An arginine on a β-strand, with a glutamate and a tyrosine for neighbours, marks the site considered here on an HTH hxlR-type domain-containing protein from Actinomycetes. Helices and a loop, rich in charged side chains, make up most of the surrounding surface.

Target sequence: MTTQRIDPGEVPGRPCSIAASLQVVGDRWALLAIREVTFGNHRFRQIAKNTGAPTDRLSARLKGLVAAGVMERRPLPDEPRHEGYYLTDAGRDLVGVLRELLRWGDRWITTSPSMRLRHHDHEFTPRAVCAHCGEAADRDDVELEVTADGWTLEGPSTP

The starting design is a 63-residue minibinder that meets this surface with two helices.

Starting sequence: MTKEERIKFLKERIEKLEKQHEEAREIEEKYGLEKDQAMSNLIADYWKMIYIAEDELEKVEAE

All structures and effects on binding described here are calculated, and only experiments could confirm them. Each mutant is made from, and compared with, the best design so far, called the incumbent. Target residues are labelled as such; all others belong to the binder.

Ile43Leu, in helix 2, is predicted to be strongly deleterious. Ile43 rests against target Arg73, the strand arginine, whereas the mutant cannot be placed reliably on the target. The contacts do not explain so large an effect from moving a side-chain branch.

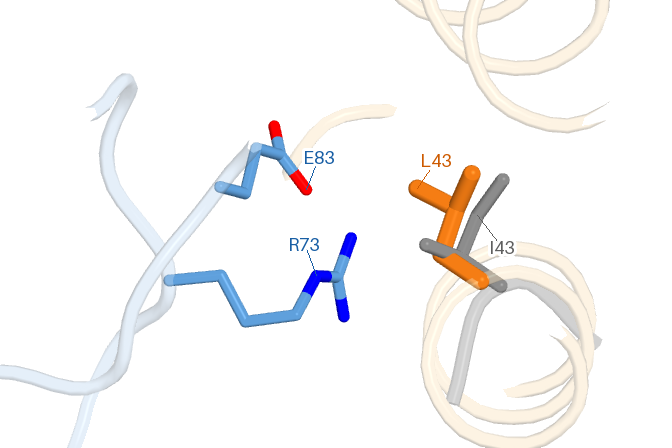
Ile43Leu beside target Arg73 and Glu83, with the old side chain in gray, the new one in orange and target residues in blue. The close-ups each come from a single predicted structure, whose polar contacts are dashed; the discussion ignores those that don't recur across predictions.

The Trp47Gln mutant is predicted to bind worse. Trp47, a turn further along helix 2, lies against target Arg73, Glu83 and Tyr85, and with glutamine no dependable binding mode emerges. A polar amide is probably a poor cover for these strand residues.

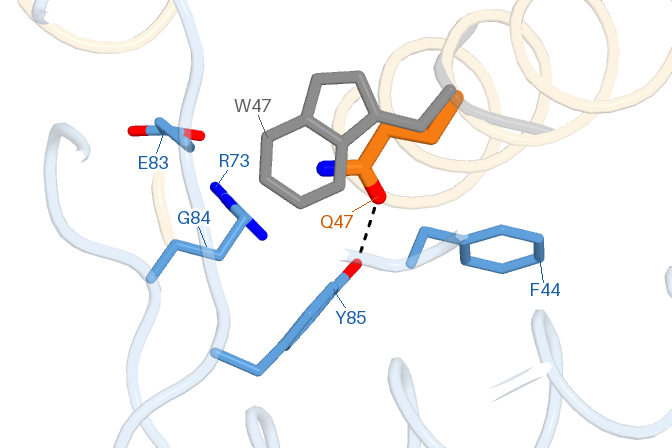
Trp47Gln among target Phe44, Arg73, Glu83 and Tyr85.

Combining Gln37Met with Glu54Trp makes binding far less likely, by the model. In the incumbent, Gln37 touches target Ala67 and Glu54 forms a salt bridge with target Arg45, toward opposite ends of helix 2. The mutant's placement is uncertain, and the effects of the two substitutions cannot be separated.

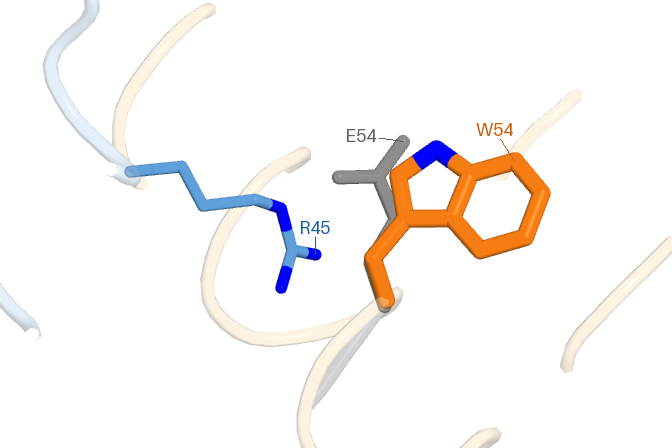
Glu54Trp near target Arg45, with the mutant superimposed on the incumbent's pose.

Asn41Gly with Asp55Ser, both in helix 2, is predicted to be harmful. Asn41 leans on target Lys63 and Asp55 only grazes target Arg45; the mutant has no well-defined complex. Glycine removes a side chain and tends to destabilize helices, but the loss of an acid near the arginine may also contribute.

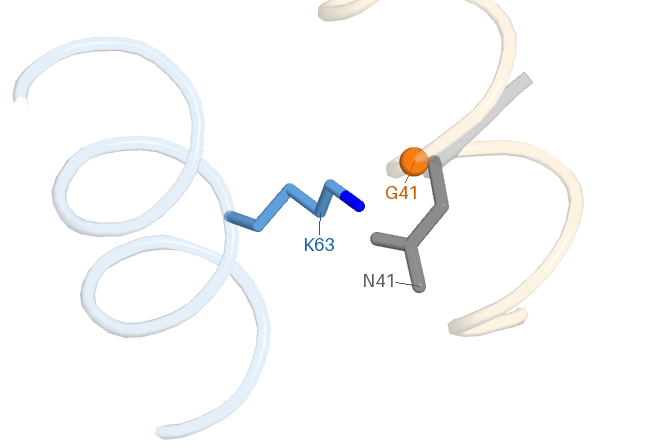
Asn41Gly next to target Lys63.

In helix 1, Glu28His is predicted to make the design bind much worse. Glu28 pairs with target Arg73 while lying near the like charge of target Glu83. Histidine, bulkier and mostly uncharged, cannot form that salt bridge, although without a credible bound structure the cause remains unclear.

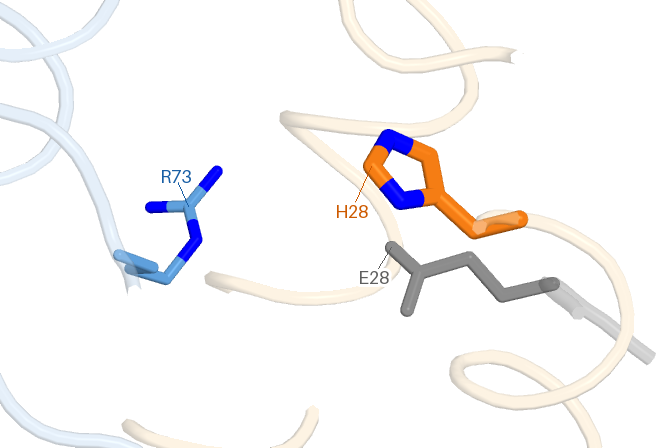
Glu28His alongside target Arg73.

Glu28Met is predicted to be deleterious, though less severely than histidine. It too removes the carboxylate facing target Arg73 and leaves the binding mode unresolved. In the starting design, this charged neighbourhood appears to suit glutamate better than either a ring or a nonpolar chain.

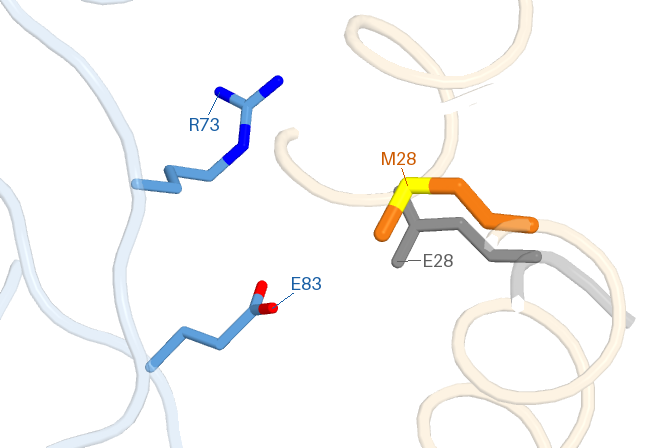
Glu28Met with target Arg73 and Glu83.

Glu54Gln is predicted to be neutral, so the starting design remains the incumbent. The salt bridge to target Arg45 dwindles to a glancing contact, but Glu58, a turn away, pairs with that arginine instead. One acid seems able to stand in for another here.

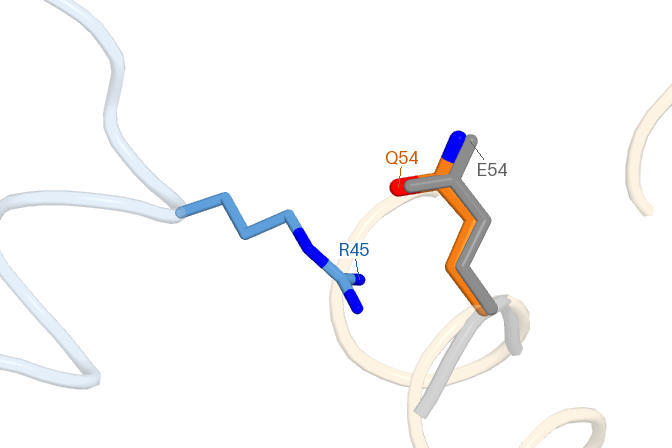
Glu54Gln beside target Arg45.

The Trp47Ile mutant is predicted to bind far better and becomes the incumbent. Isoleucine keeps the contacts with target Arg73 and Tyr85 and exchanges target Glu83 for target Phe44. Elsewhere, Glu18 gains a salt bridge to target Arg81 and a hydrogen bond to target His82. Arg25 is no longer close to the like charge of target Arg73, while Glu28 loses its pairing with that residue. A compact hydrophobic side chain plausibly fits this partly aromatic patch better than the broad indole, letting helix 1 settle against the target loop.

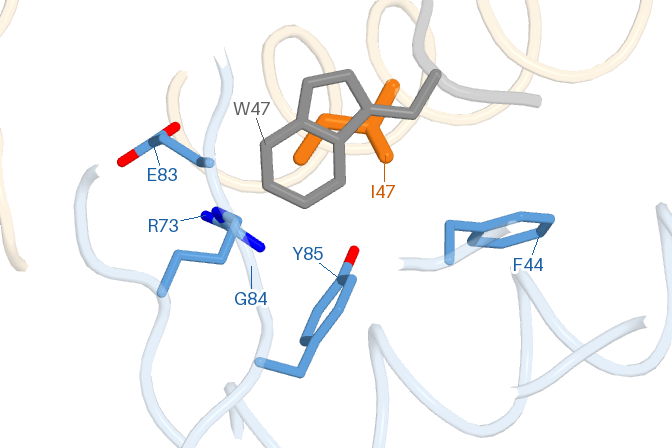
Trp47Ile among target Phe44, Arg73, Glu83 and Tyr85.

Ile43Leu, now in the presence of Ile47, is predicted to be beneficial and is carried forward. Leucine lies against target Arg73 as isoleucine does. Glu28 regains its salt bridge to that arginine and Ile47 reaches target Glu83, although some contacts lapse, including that of Tyr51 with target Ala48. The same substitution is strongly disfavoured beside Trp47, which suggests that positions 43 and 47, both touching target Arg73, must fit as a pair.

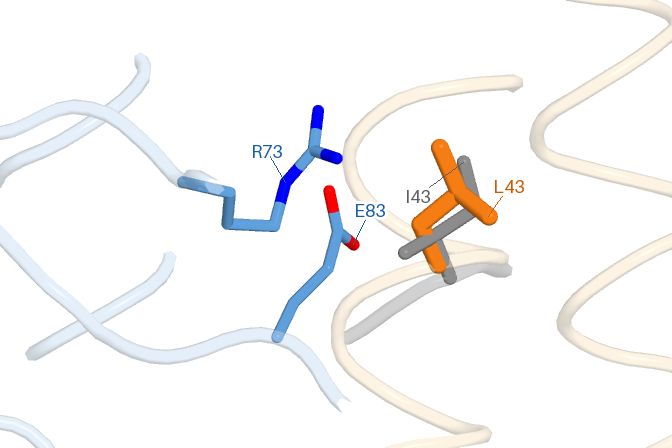
Ile43Leu near target Arg73 and Glu83.

With Leu43Trp, the design is much less likely to bind, by the model. Leucine's contact with target Arg73 gives way to a complex that cannot be modelled with confidence. The indole is probably too large for the space over the strand.

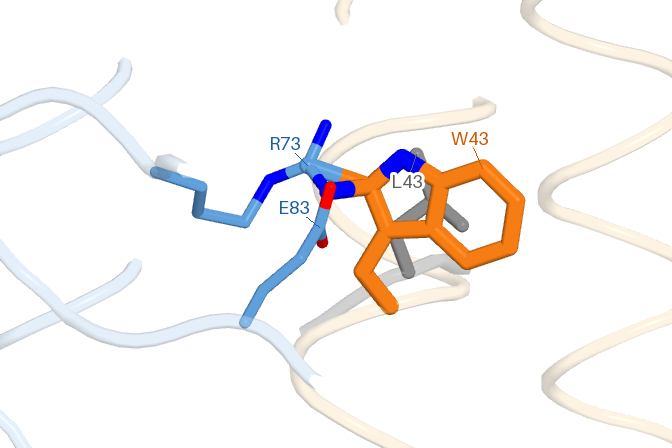
Leu43Trp next to target Arg73 and Glu83.

Arg25Val together with Ser40Asp is predicted to be very harmful. Arg25, in helix 1, forms a salt bridge with target Glu83, touches target Pro75 and hydrogen-bonds to the backbone of target Pro80. Ser40, in helix 2, hydrogen-bonds to target Arg73. The mutant finds no convincing orientation. Short, nonpolar valine could not reproduce the arginine's polar contacts, but the aspartate may share responsibility.

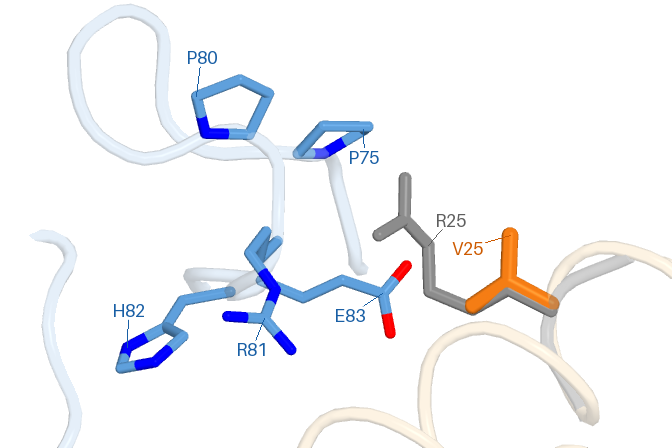
Arg25Val, overlaid on the incumbent's pose, with target Pro75, Pro80, Arg81, His82 and Glu83.

The mutant carrying His21Lys and Ile52Val is predicted to bind far worse. His21, in helix 1, sits against target Glu83 and hydrogen-bonds to it, whereas lysine merely brushes target Arg81 and His82. Glu15 and Glu18 also lose their salt bridges to target Arg81. In helix 2, valine preserves the contact of Ile52 with target Thr55. The changes point toward position 21, although neither substitution is tested alone.

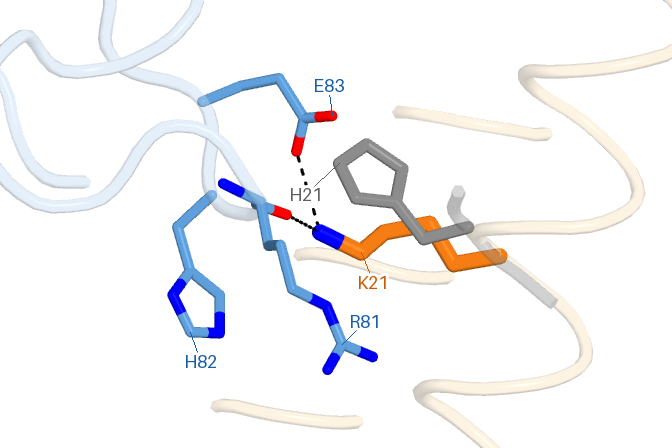
His21Lys beside target Arg81, His82 and Glu83.

Leu43Asp is predicted to be severely deleterious. An acid might seem a natural partner for target Arg73, which leucine touches, yet no trustworthy complex results. The position apparently depends on closely fitted nonpolar contact, and partly burying a carboxylate would carry a desolvation cost.

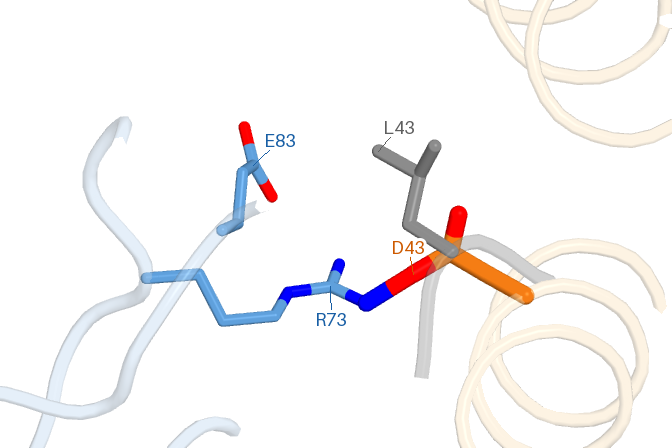
Leu43Asp with target Arg73 and Glu83.

By the model, Arg25Glu leaves the design far less likely to bind. The bound arrangement is undetermined, but glutamate cannot donate arginine's hydrogen bond to the backbone of target Pro80, and it would face a like charge at target Glu83. This single substitution supports the inference that Arg25 matters in its own right.

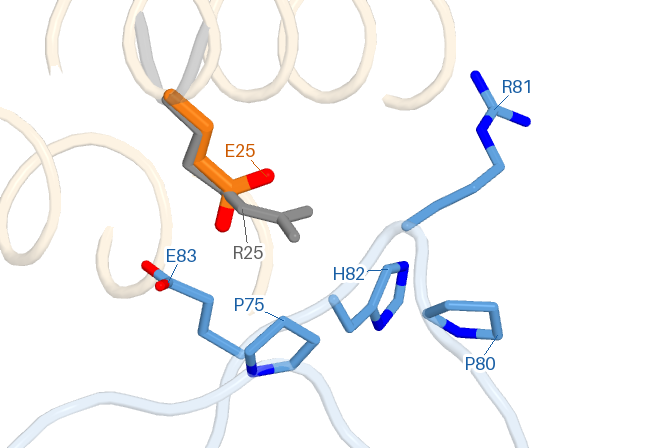
Arg25Glu, superimposed on the incumbent's pose, near target Pro75, Pro80, Arg81, His82 and Glu83.

Glu28Gln is predicted to be harmless but offers no advantage, and the incumbent keeps Glu28. Glutamine gives up the salt bridge to target Arg73 and makes no persistent contact. Glu15 and Glu18 part from target Arg81, while Arg25 bonds to that residue's backbone, the Ser40 backbone bonds to target Arg73, and Glu54 pairs with target Arg45. The charge at position 28 thus seems dispensable here; the histidine and methionine results may reflect their shape and polarity, or the different background.

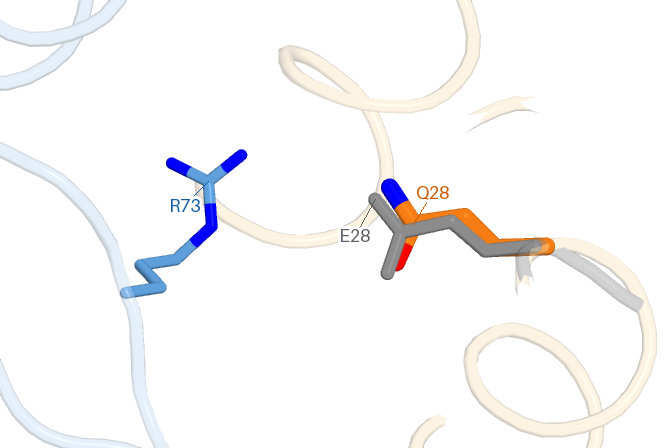
Glu28Gln alongside target Arg73.

Glu22Leu with Ser40Asn is predicted to be helpful, and both substitutions are retained. In helix 1, Leu22 still lies against target Arg81, without glutamate's salt bridge. Asn40 keeps serine's hydrogen bond to target Arg73, adds one to the backbone of target Lys63 and touches target Val66. Lys35 and Arg25 gain hydrogen bonds to target Thr2 and the backbone of target Arg81, respectively, while Glu15 loses its salt bridge and Glu18 approaches the like charge of target Glu79. The amide's longer reach and leucine's nonpolar surface may each contribute, but neither can be credited alone.

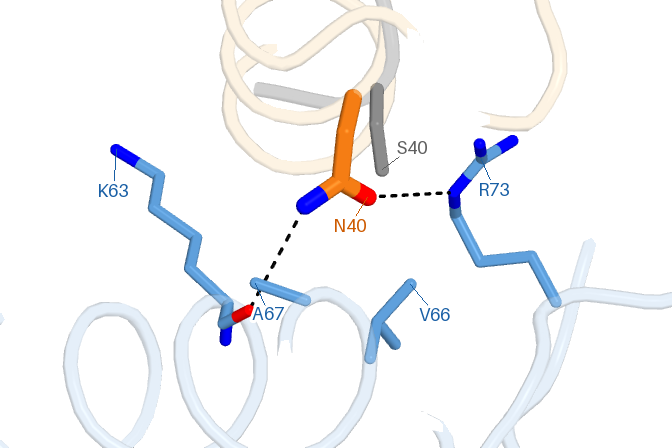
Ser40Asn among target Lys63, Val66, Ala67 and Arg73.

The best design of the series therefore carries Glu22Leu, Ser40Asn, Ile43Leu and Trp47Ile. It is predicted to bind far better than the starting design, and its interface is modelled with confidence.

Final sequence: MTKEERIKFLKERIEKLEKQHLEAREIEEKYGLEKDQAMNNLLADYIKMIYIAEDELEKVEAE

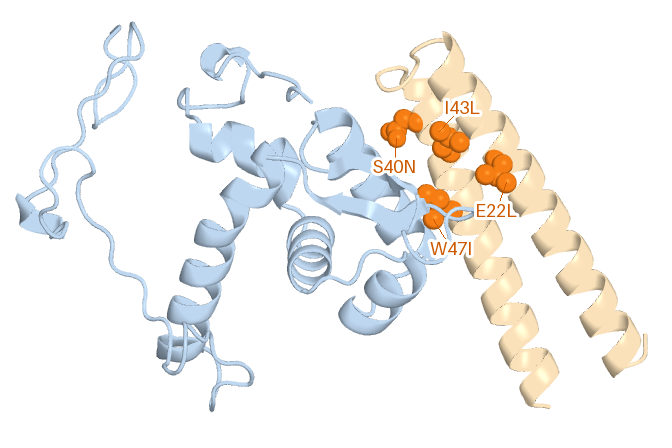
The whole final complex, with the target in pale blue, the binder in pale orange and the side chains that differ from the start as orange spheres.

Against this target, the predictions favour medium-sized aliphatic side chains at the centre of the interface: Ile47 against target Phe44, Arg73, Glu83 and Tyr85 and, once Ile47 is present, Leu43 against target Arg73. Around them, they favour Arg25 to engage target Glu83 and the adjoining loop backbone. With less direct support, they also favour His21 as a hydrogen-bonding partner for target Glu83, and the combination of nonpolar Leu22 with polar Asn40.

The modelled interface is completed by Tyr51 against target Phe44 and by complementary charges: Glu18 with target Arg81, Asp45 with target Lys63, Lys48 with target Asp56, and Asp55 and Glu58 with target Arg45. Individual salt bridges at positions 28 and 54 can be given up for glutamine in the backgrounds examined. The predictions argue against tryptophan or glutamine at 47, tryptophan or aspartate at 43, charge reversal at 25 and, at least in the starting design, histidine or methionine at 28.